An asparagine in a helix of the target, a GH25 family lysozyme from Selenomonadaceae, offers both its backbone and its side chain to a designed nanobody. Around it lie hydrophobic side chains, lysines and polar loops.

Target sequence: MFITHVNNAVAYNLPYGIYYYAHAATIDEAIDEANWVDMQIKTYLNGQNPPLGIWYDAEDKSMLKYNINVAYMIGNFINRLNELNYNYVGLYSSYNWLTNIIDLNLLADYVPIRTAQYYHENSFKLEYPNRICKIWQYTNCKQINNICLDCNIYYE

Starting nanobody: EVQLVESGGGLVQAGGSLRLSCAASGSDSIVINSRWYRQAPGKQRELVASIFSSGNTNYVDSVKGRFTISRDNAENTLYLQMNSLKPEDTAVYYCWDFRLTDDLTEYWGQGTQVTVSS

Co-folded model of the target and the binder:
Amino acid sequence: MFITHVNNAVAYNLPYGIYYYAHAATIDEAIDEANWVDMQIKTYLNGQNPPLGIWYDAEDKSMLKYNINVAYMIGNFINRLNELNYNYVGLYSSYNWLTNIIDLNLLADYVPIRTAQYYHENSFKLEYPNRICKIWQYTNCKQINNICLDCNIYYE
Amino acid sequence: EVQLVESGGGLVQAGGSLRLSCAASGSDSIVINSRWYRQAPGKQRELVASIFSSGNTNYVDSVKGRFTISRDNAENTLYLQMNSLKPEDTAVYYCWDFRLTDDLTEYWGQGTQVTVSS
């Protein structure tokens, strides 16, 4: 599915972003996940930066098992990908995680955030107006080999 | 099952202080986030203060500098120190925990009345 989603976006000359469904419960595991994403991009995307960014999908409860705030894993995943010359890297998460679980005060203000909220409005943007909210997604993204590709058309 | 019990409410004169406690009993769960809410008669329940397991705190503007949220993890107890109390602080105060048990679950206390007389 990962290869099929990417090939379809490339074949139609559409911009695409990559979602990675996170399982890291430690900082070292988050760095390993970033290295793995880099390897997938080099292997399947010929090292090309995804035009709509790389999104750390932080919503799995396994990330909480050592009670390390998820913001540390997010920050270290992003920093590692920045070191690898991927400069459009952000956080994807649910409304519940963004408001109740992730300590956003530990996350740099410039980190882009995308959320899936199945309401008529983006409650996260209303509650956190100073955060960058790039896209409000109202549909699920299927996970493939711990990479979830969202080939949604970014409408202008 | 986790159960939250508030205490320390009561009647106090304006300018006074109270310390609310919220003791948790139950299983070996991980506390992610804890909060105090309040509800005045005829009003919606509002957030007062929150504390993450990291120790990071947040307050509604009306209580900043007067209220302090804290948590004693060894005693499994959440606190709200309320200083310089005003009549507009009169409300039922509820503690709230977001915990990882088998799943992510929120828990509410029964509430404790705080009444601030002028």

Nothing here is measured in a laboratory: the structures are predicted, and each effect is judged by the model's score for the interface. Numbering is sequential along each chain, with no antibody scheme. Each mutant is made from, and compared with, the best design so far, called the working design.

## Phe52→Tyr

The binder's Phe52, in CDR2, rests against target Ile101, Ile102 and Asp103. What does adding a hydroxyl to its ring do?

The mutant is inferior by the score and is set aside. The model cannot place it reliably, so the reason is a guess: the hydroxyl may lack a partner here.

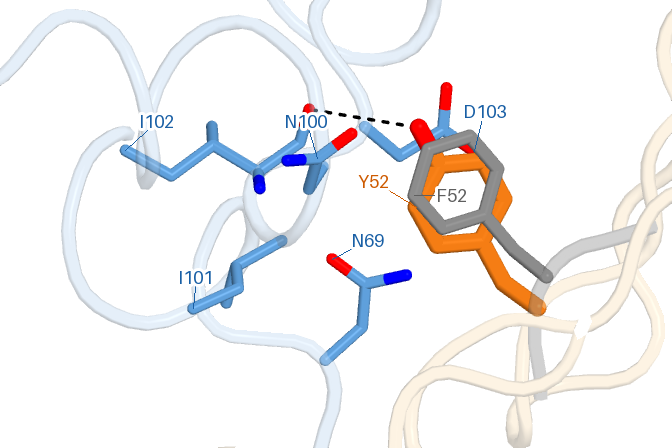
Phe52→Tyr, with the old side chain gray, the new one orange, and target residues including Ile101, Ile102 and Asp103 blue. Dashes in these pictures mark polar contacts in a single prediction; a bond that most other predictions lack is treated as absent in the text.

## Asn33→Thr

In CDR1, the binder's Asn33 hydrogen-bonds to the backbone of target Asn100. How does the shorter, branched threonine compare?

It is expected to enhance affinity and joins the working design. The backbone bond persists, perhaps held more steadily by a less flexible side chain. Elsewhere, binder Ser53 switches its hydrogen bond from target Asn67 to Asn69, and binder Phe52 leaves target Ile101.

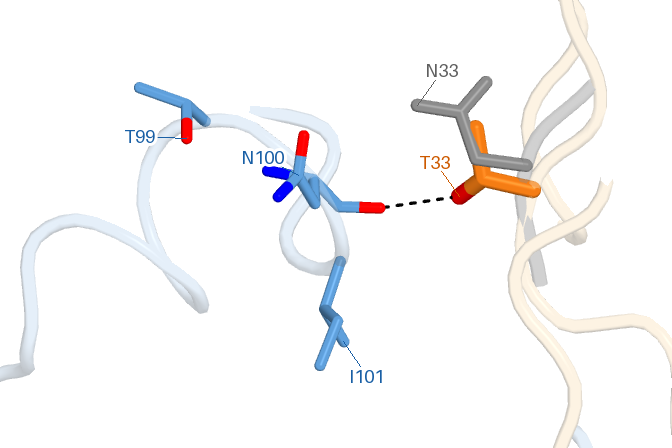
Asn33→Thr beside target Thr99, Asn100 and Ile101.

## Ile30→Asp

The binder's Ile30, in CDR1, leans on target Asn67. What happens when it becomes an acidic residue?

The mutant is far inferior by the score. Aspartate only grazes Asn67, and other contacts disappear: binder Ile32 with target Leu64, binder Leu104 with target Ile101, and the salt bridge from binder Asp103 to target Lys61. A charge that prefers water may unsettle the loop and its neighbours.

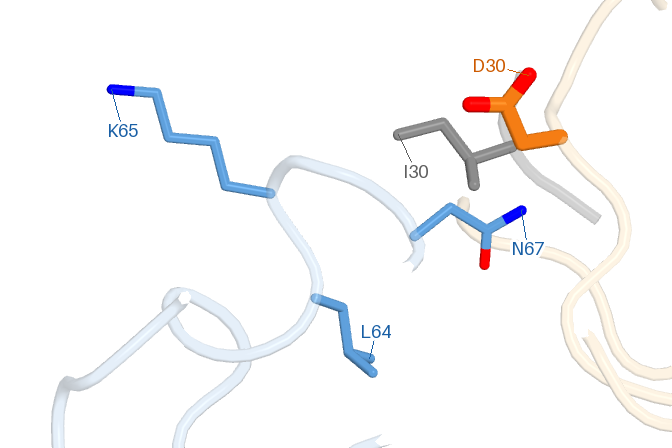
Ile30→Asp near target Leu64, Lys65 and Asn67.

## Ser54→Ala

Ser54, in the binder's CDR2, touches target Asn69 and hydrogen-bonds to target Asp103. What follows from removing its hydroxyl?

The replacement is expected to reduce affinity sharply. Alanine cannot make the bond and hardly reaches Asn69. Binder Asn56 also lets go of target Asp103, while binder Ser53 turns back to target Asn67, suggesting that the hydroxyl helps position the whole loop.

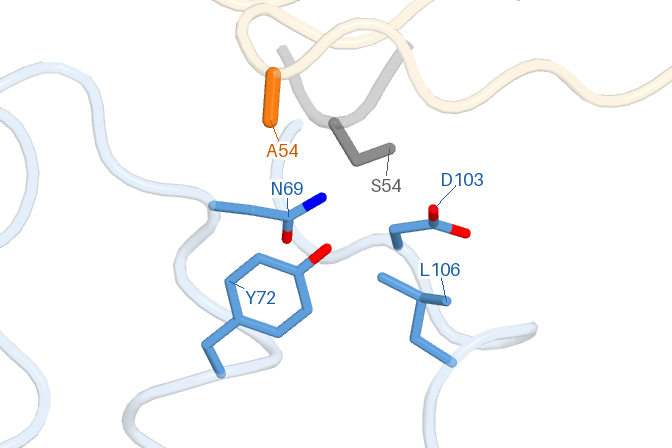
Ser54→Ala with target Asn69, Tyr72, Asp103 and Leu106.

## Phe52→Trp

The binder's Phe52 now lies against only Asp103 of the target. How does a larger ring system fare?

Tryptophan is superior by the score and is carried forward with Thr33. It spreads across target Thr99, Asn100, Ile101, Ile102 and Asp103. The broad indole probably covers this stretch more fully than a phenyl ring can.

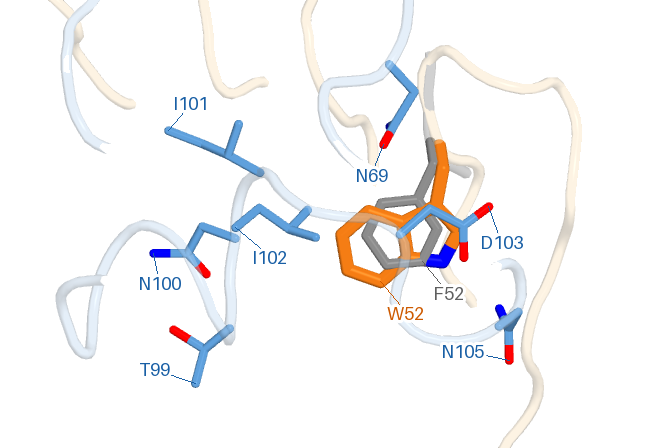
Phe52→Trp alongside the target stretch from Thr99 to Asp103.

## Ser54→Tyr

The binder's Ser54 still hydrogen-bonds to target Asp103. What if the hydroxyl sits on an aromatic ring instead?

This mutant is far inferior by the score, and no dependable binding geometry emerges. Tyrosine holds its hydroxyl much farther from the backbone and is probably too bulky to stand in for serine.

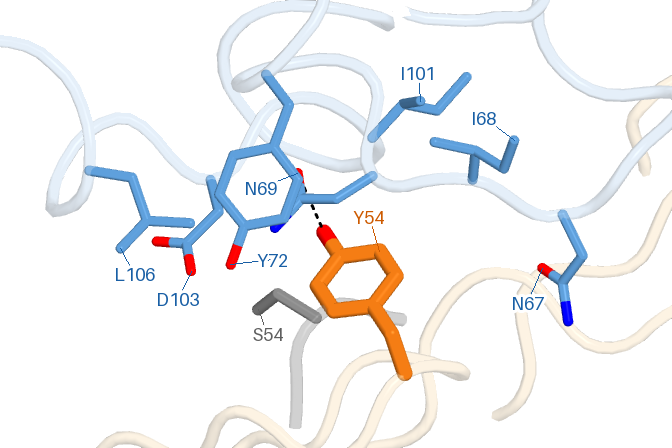
Ser54→Tyr among target residues including Asn69, Tyr72 and Asp103.

## Thr33→Leu

The binder's Thr33 bonds to the backbone of target Asn100. What is the effect of a larger, nonpolar side chain?

Leucine is expected to reduce affinity greatly, and the model settles on no clear complex. Asparagine and threonine both have polar side chains, so lost hydrogen bonding, possibly with crowding, is the likely cause.

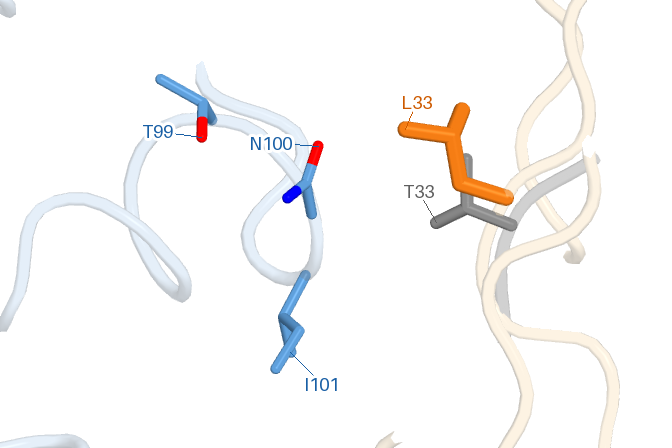
Thr33→Leu beside target Thr99, Asn100 and Ile101.

## Val31→Pro

Val31, in the binder's CDR1, hydrogen-bonds through its backbone to target Asn67. How does proline's rigid ring affect the design?

The score is about the same, and valine stays. Proline keeps the bond, which evidently does not require valine's side chain. Binder Ile30, Leu100 and Asp102 lose contacts with target Asn67, Leu64 and Lys61, respectively, at no apparent net cost.

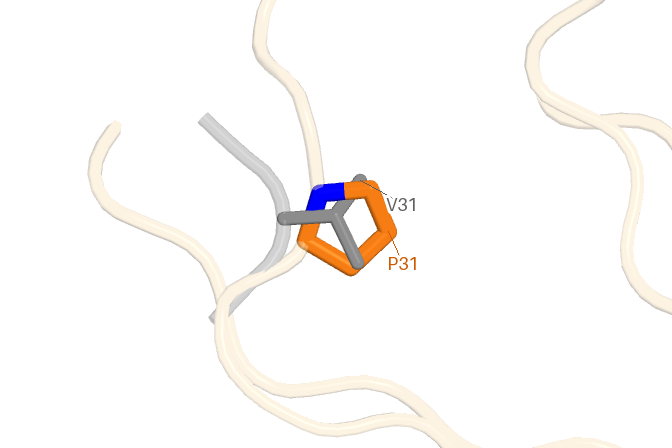
Val31→Pro, with no target residue near enough to be drawn.

## Leu104→Phe

In CDR3, the binder's Leu104 nestles against target Leu64, Trp97 and Ile101. What does an aromatic ring do on this hydrophobic patch?

Predicted affinity is essentially unchanged, so leucine remains. Phenylalanine keeps those contacts and reaches target Lys61, but binder Asp103 loses its salt bridge to that lysine, and binder Ile32 leaves target Leu64. Gains and losses may cancel.

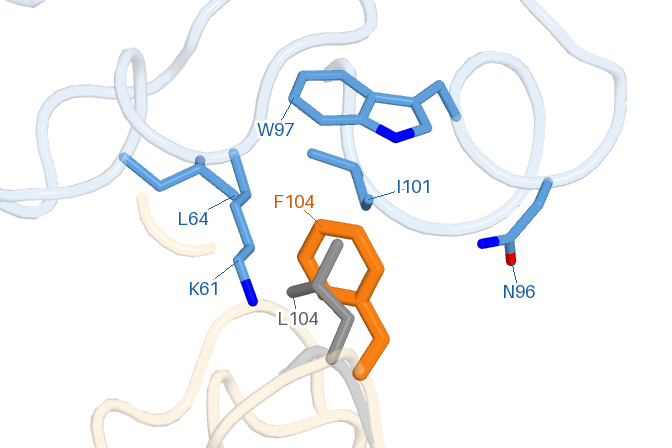
Leu104→Phe with target Lys61, Leu64, Trp97 and Ile101.

## Trp96→Tyr

The binder's Trp96, in CDR3, presses against target Asn100. How does a smaller aromatic residue compare?

Tyrosine is far inferior by the score. It scarcely meets Asn100, and binder Leu100 comes away from target Lys61 and Leu64. The full indole may be needed both to reach the target and to support CDR3.

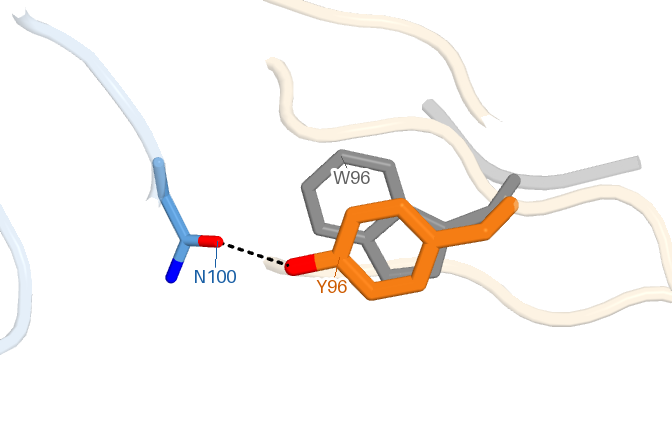
Trp96→Tyr next to target Asn100.

## Asp103→Glu

The binder's own Asp103, in CDR3, forms a salt bridge with target Lys61. What happens when the same charge sits on a longer side chain?

The score hardly moves, and aspartate is retained. Glutamate only brushes the lysine, so the bridge seems to contribute little, as is common for ion pairs exposed to water.

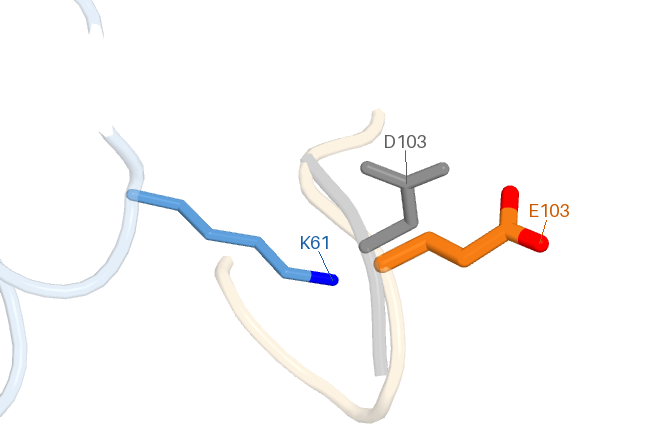
The binder's Asp103→Glu next to target Lys61.

## Phe98→Ile

Phe98, in the binder's CDR3, sits against target Ile101. What comes of trading its ring for a branched aliphatic chain?

The replacement is expected to enhance affinity and joins Thr33 and Trp52 in the working design. Isoleucine touches the same Ile101, so the contacts do not explain the gain, though a snugger fit is possible.

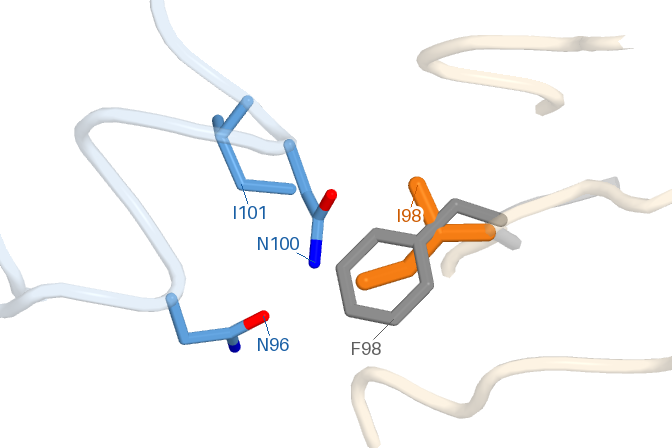
Phe98→Ile with target Asn96, Asn100 and Ile101.

## Ile30→Gly

The binder's Ile30 now contacts target Lys65 and Asn67. What if its side chain is removed altogether?

The mutant is about level by the score and is not adopted. Glycine makes only faint contact with Asn67, binder Leu100 leaves target Leu64, and binder Asp102 loses its backbone bond to target Lys61. Since this packing appears dispensable, aspartate's earlier penalty probably comes from its charge.

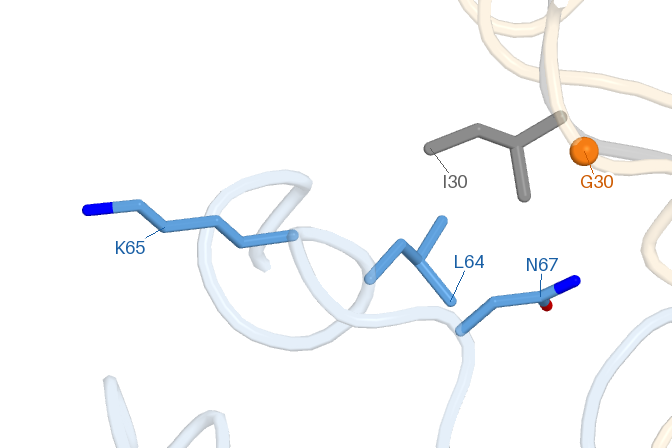
Ile30→Gly near target Leu64, Lys65 and Asn67.

## Arg35→Leu

Arg35, in the binder's CDR1, hydrogen-bonds to target Asn100 and to the backbone of target Thr99. How does leucine do in its place?

It is expected to reduce affinity substantially, and the nanobody's placement becomes uncertain. Leucine has neither arginine's reach nor its side-chain hydrogen-bond donors, so it probably removes an anchor.

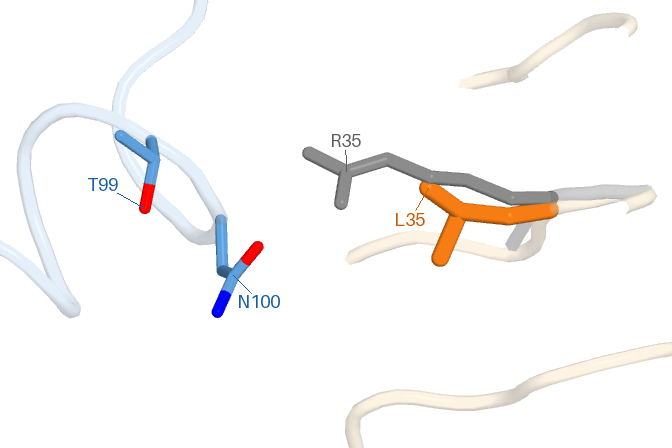
Arg35→Leu, overlaid on the working design's pose, with target Thr99 and Asn100.

## Asn56→Ser

In CDR2, the binder's Asn56 hydrogen-bonds to target Asp103. What does a smaller polar residue do here?

Expected affinity stays much the same, and asparagine is kept. Serine makes a bond to the same aspartate, suggesting that a hydroxyl serves as well as an amide.

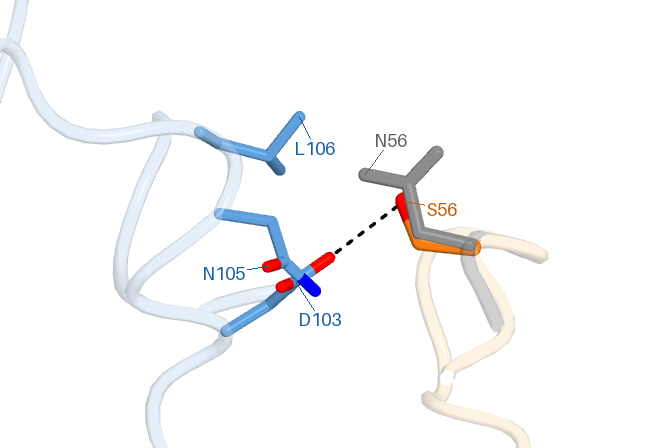
Asn56→Ser beside target Asp103, Asn105 and Leu106.

## Asn56→Thr

With the binder's Asn56 still bonded to target Asp103, how does a side chain bearing both a hydroxyl and a methyl compare?

The two are comparable by the score, so the working design stands. Threonine preserves the bond and adds packing against target Asp103 and Asn105, which apparently brings little net benefit.

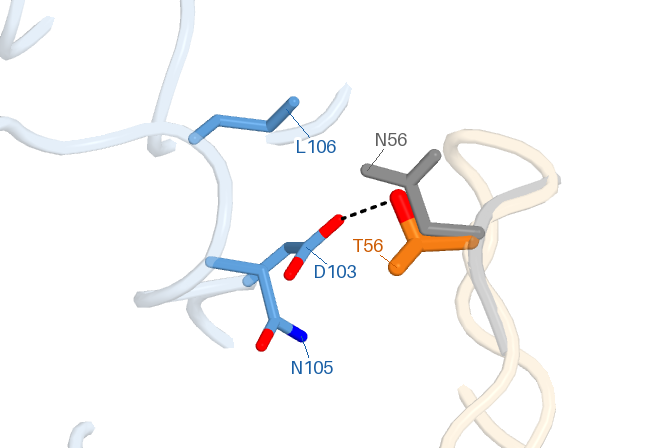
Asn56→Thr beside target Asp103, Asn105 and Leu106.

## Ile30→Val

The binder's Ile30 lies along target Lys65 and Asn67. What is the effect of trimming it by one carbon?

Predicted affinity holds steady, and isoleucine stays. Valine keeps the Asn67 contact and gives up Lys65. As with glycine, size seems to matter little here for an uncharged residue.

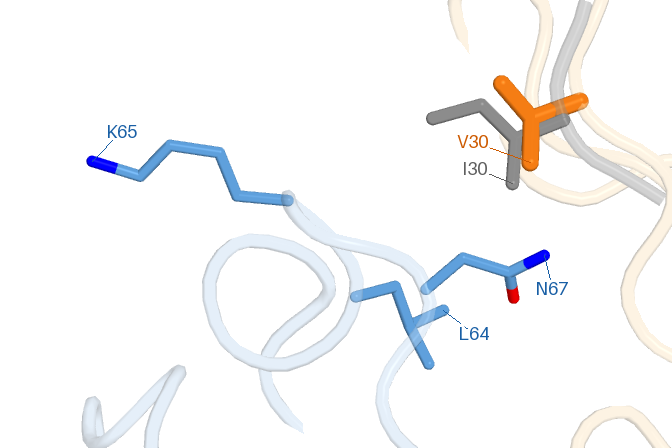
Ile30→Val near target Leu64, Lys65 and Asn67.

## Ser54→Asn

The binder's Ser54 donates a hydrogen bond to target Asp103. What happens with an amide in place of its hydroxyl?

The mutant is inferior by the score, though less severely than the alanine and tyrosine mutants. Asparagine keeps the bond and adds contacts with target Asn69 and Tyr72, while binder Leu100 loses target Leu64. The position seems to favor a donor that is also very small.

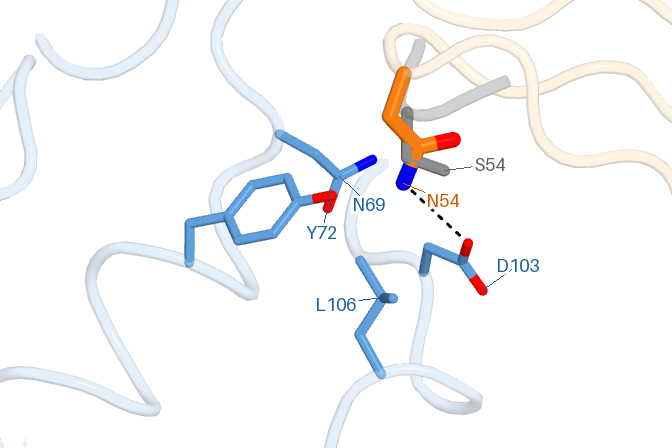
Ser54→Asn with target Asn69, Tyr72, Asp103 and Leu106.

## The resulting design

The best design overall carries Asn33→Thr, Phe52→Trp and Phe98→Ile. It is far superior to the starting nanobody by the score, and its interface is predicted with confidence.

Final sequence: EVQLVESGGGLVQAGGSLRLSCAASGSDSIVITSRWYRQAPGKQRELVASIWSSGNTNYVDSVKGRFTISRDNAENTLYLQMNSLKPEDTAVYYCWDIRLTDDLTEYWGQGTQVTVSS

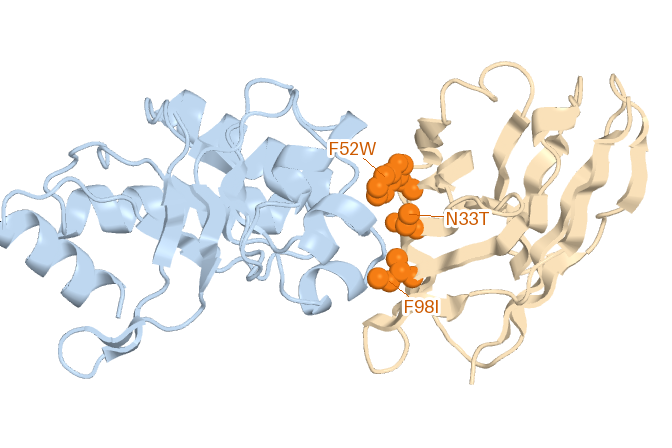
The final complex, with the target pale blue, the binder pale orange, and the side chains from Asn33→Thr, Phe52→Trp and Phe98→Ile as orange spheres.

## What this target wants

The predictions favor a binder that grips the target from Thr99 to Asp103 with both hydrogen bonds and nonpolar packing. On the binder, the key polar residues are a compact threonine at 33 and a long arginine at 35, both directed at target Asn100, and a small serine at 54 facing target Asp103. Packing is best served by broad tryptophans at binder positions 52 and 96, with a branched isoleucine at 98 against target Ile101.

Other binder positions appear more forgiving: 56 accepts small hydrogen-bond donors, 104 leucine or phenylalanine, 103 either acidic residue, 31 valine or proline, and 30 smaller uncharged residues.

The predictions disfavor aspartate at binder position 30, leucine at 33 or 35, tyrosine at 52 or 96, and either removing the hydroxyl or adding bulk at 54. Extra contacts alone do not reliably raise predicted affinity.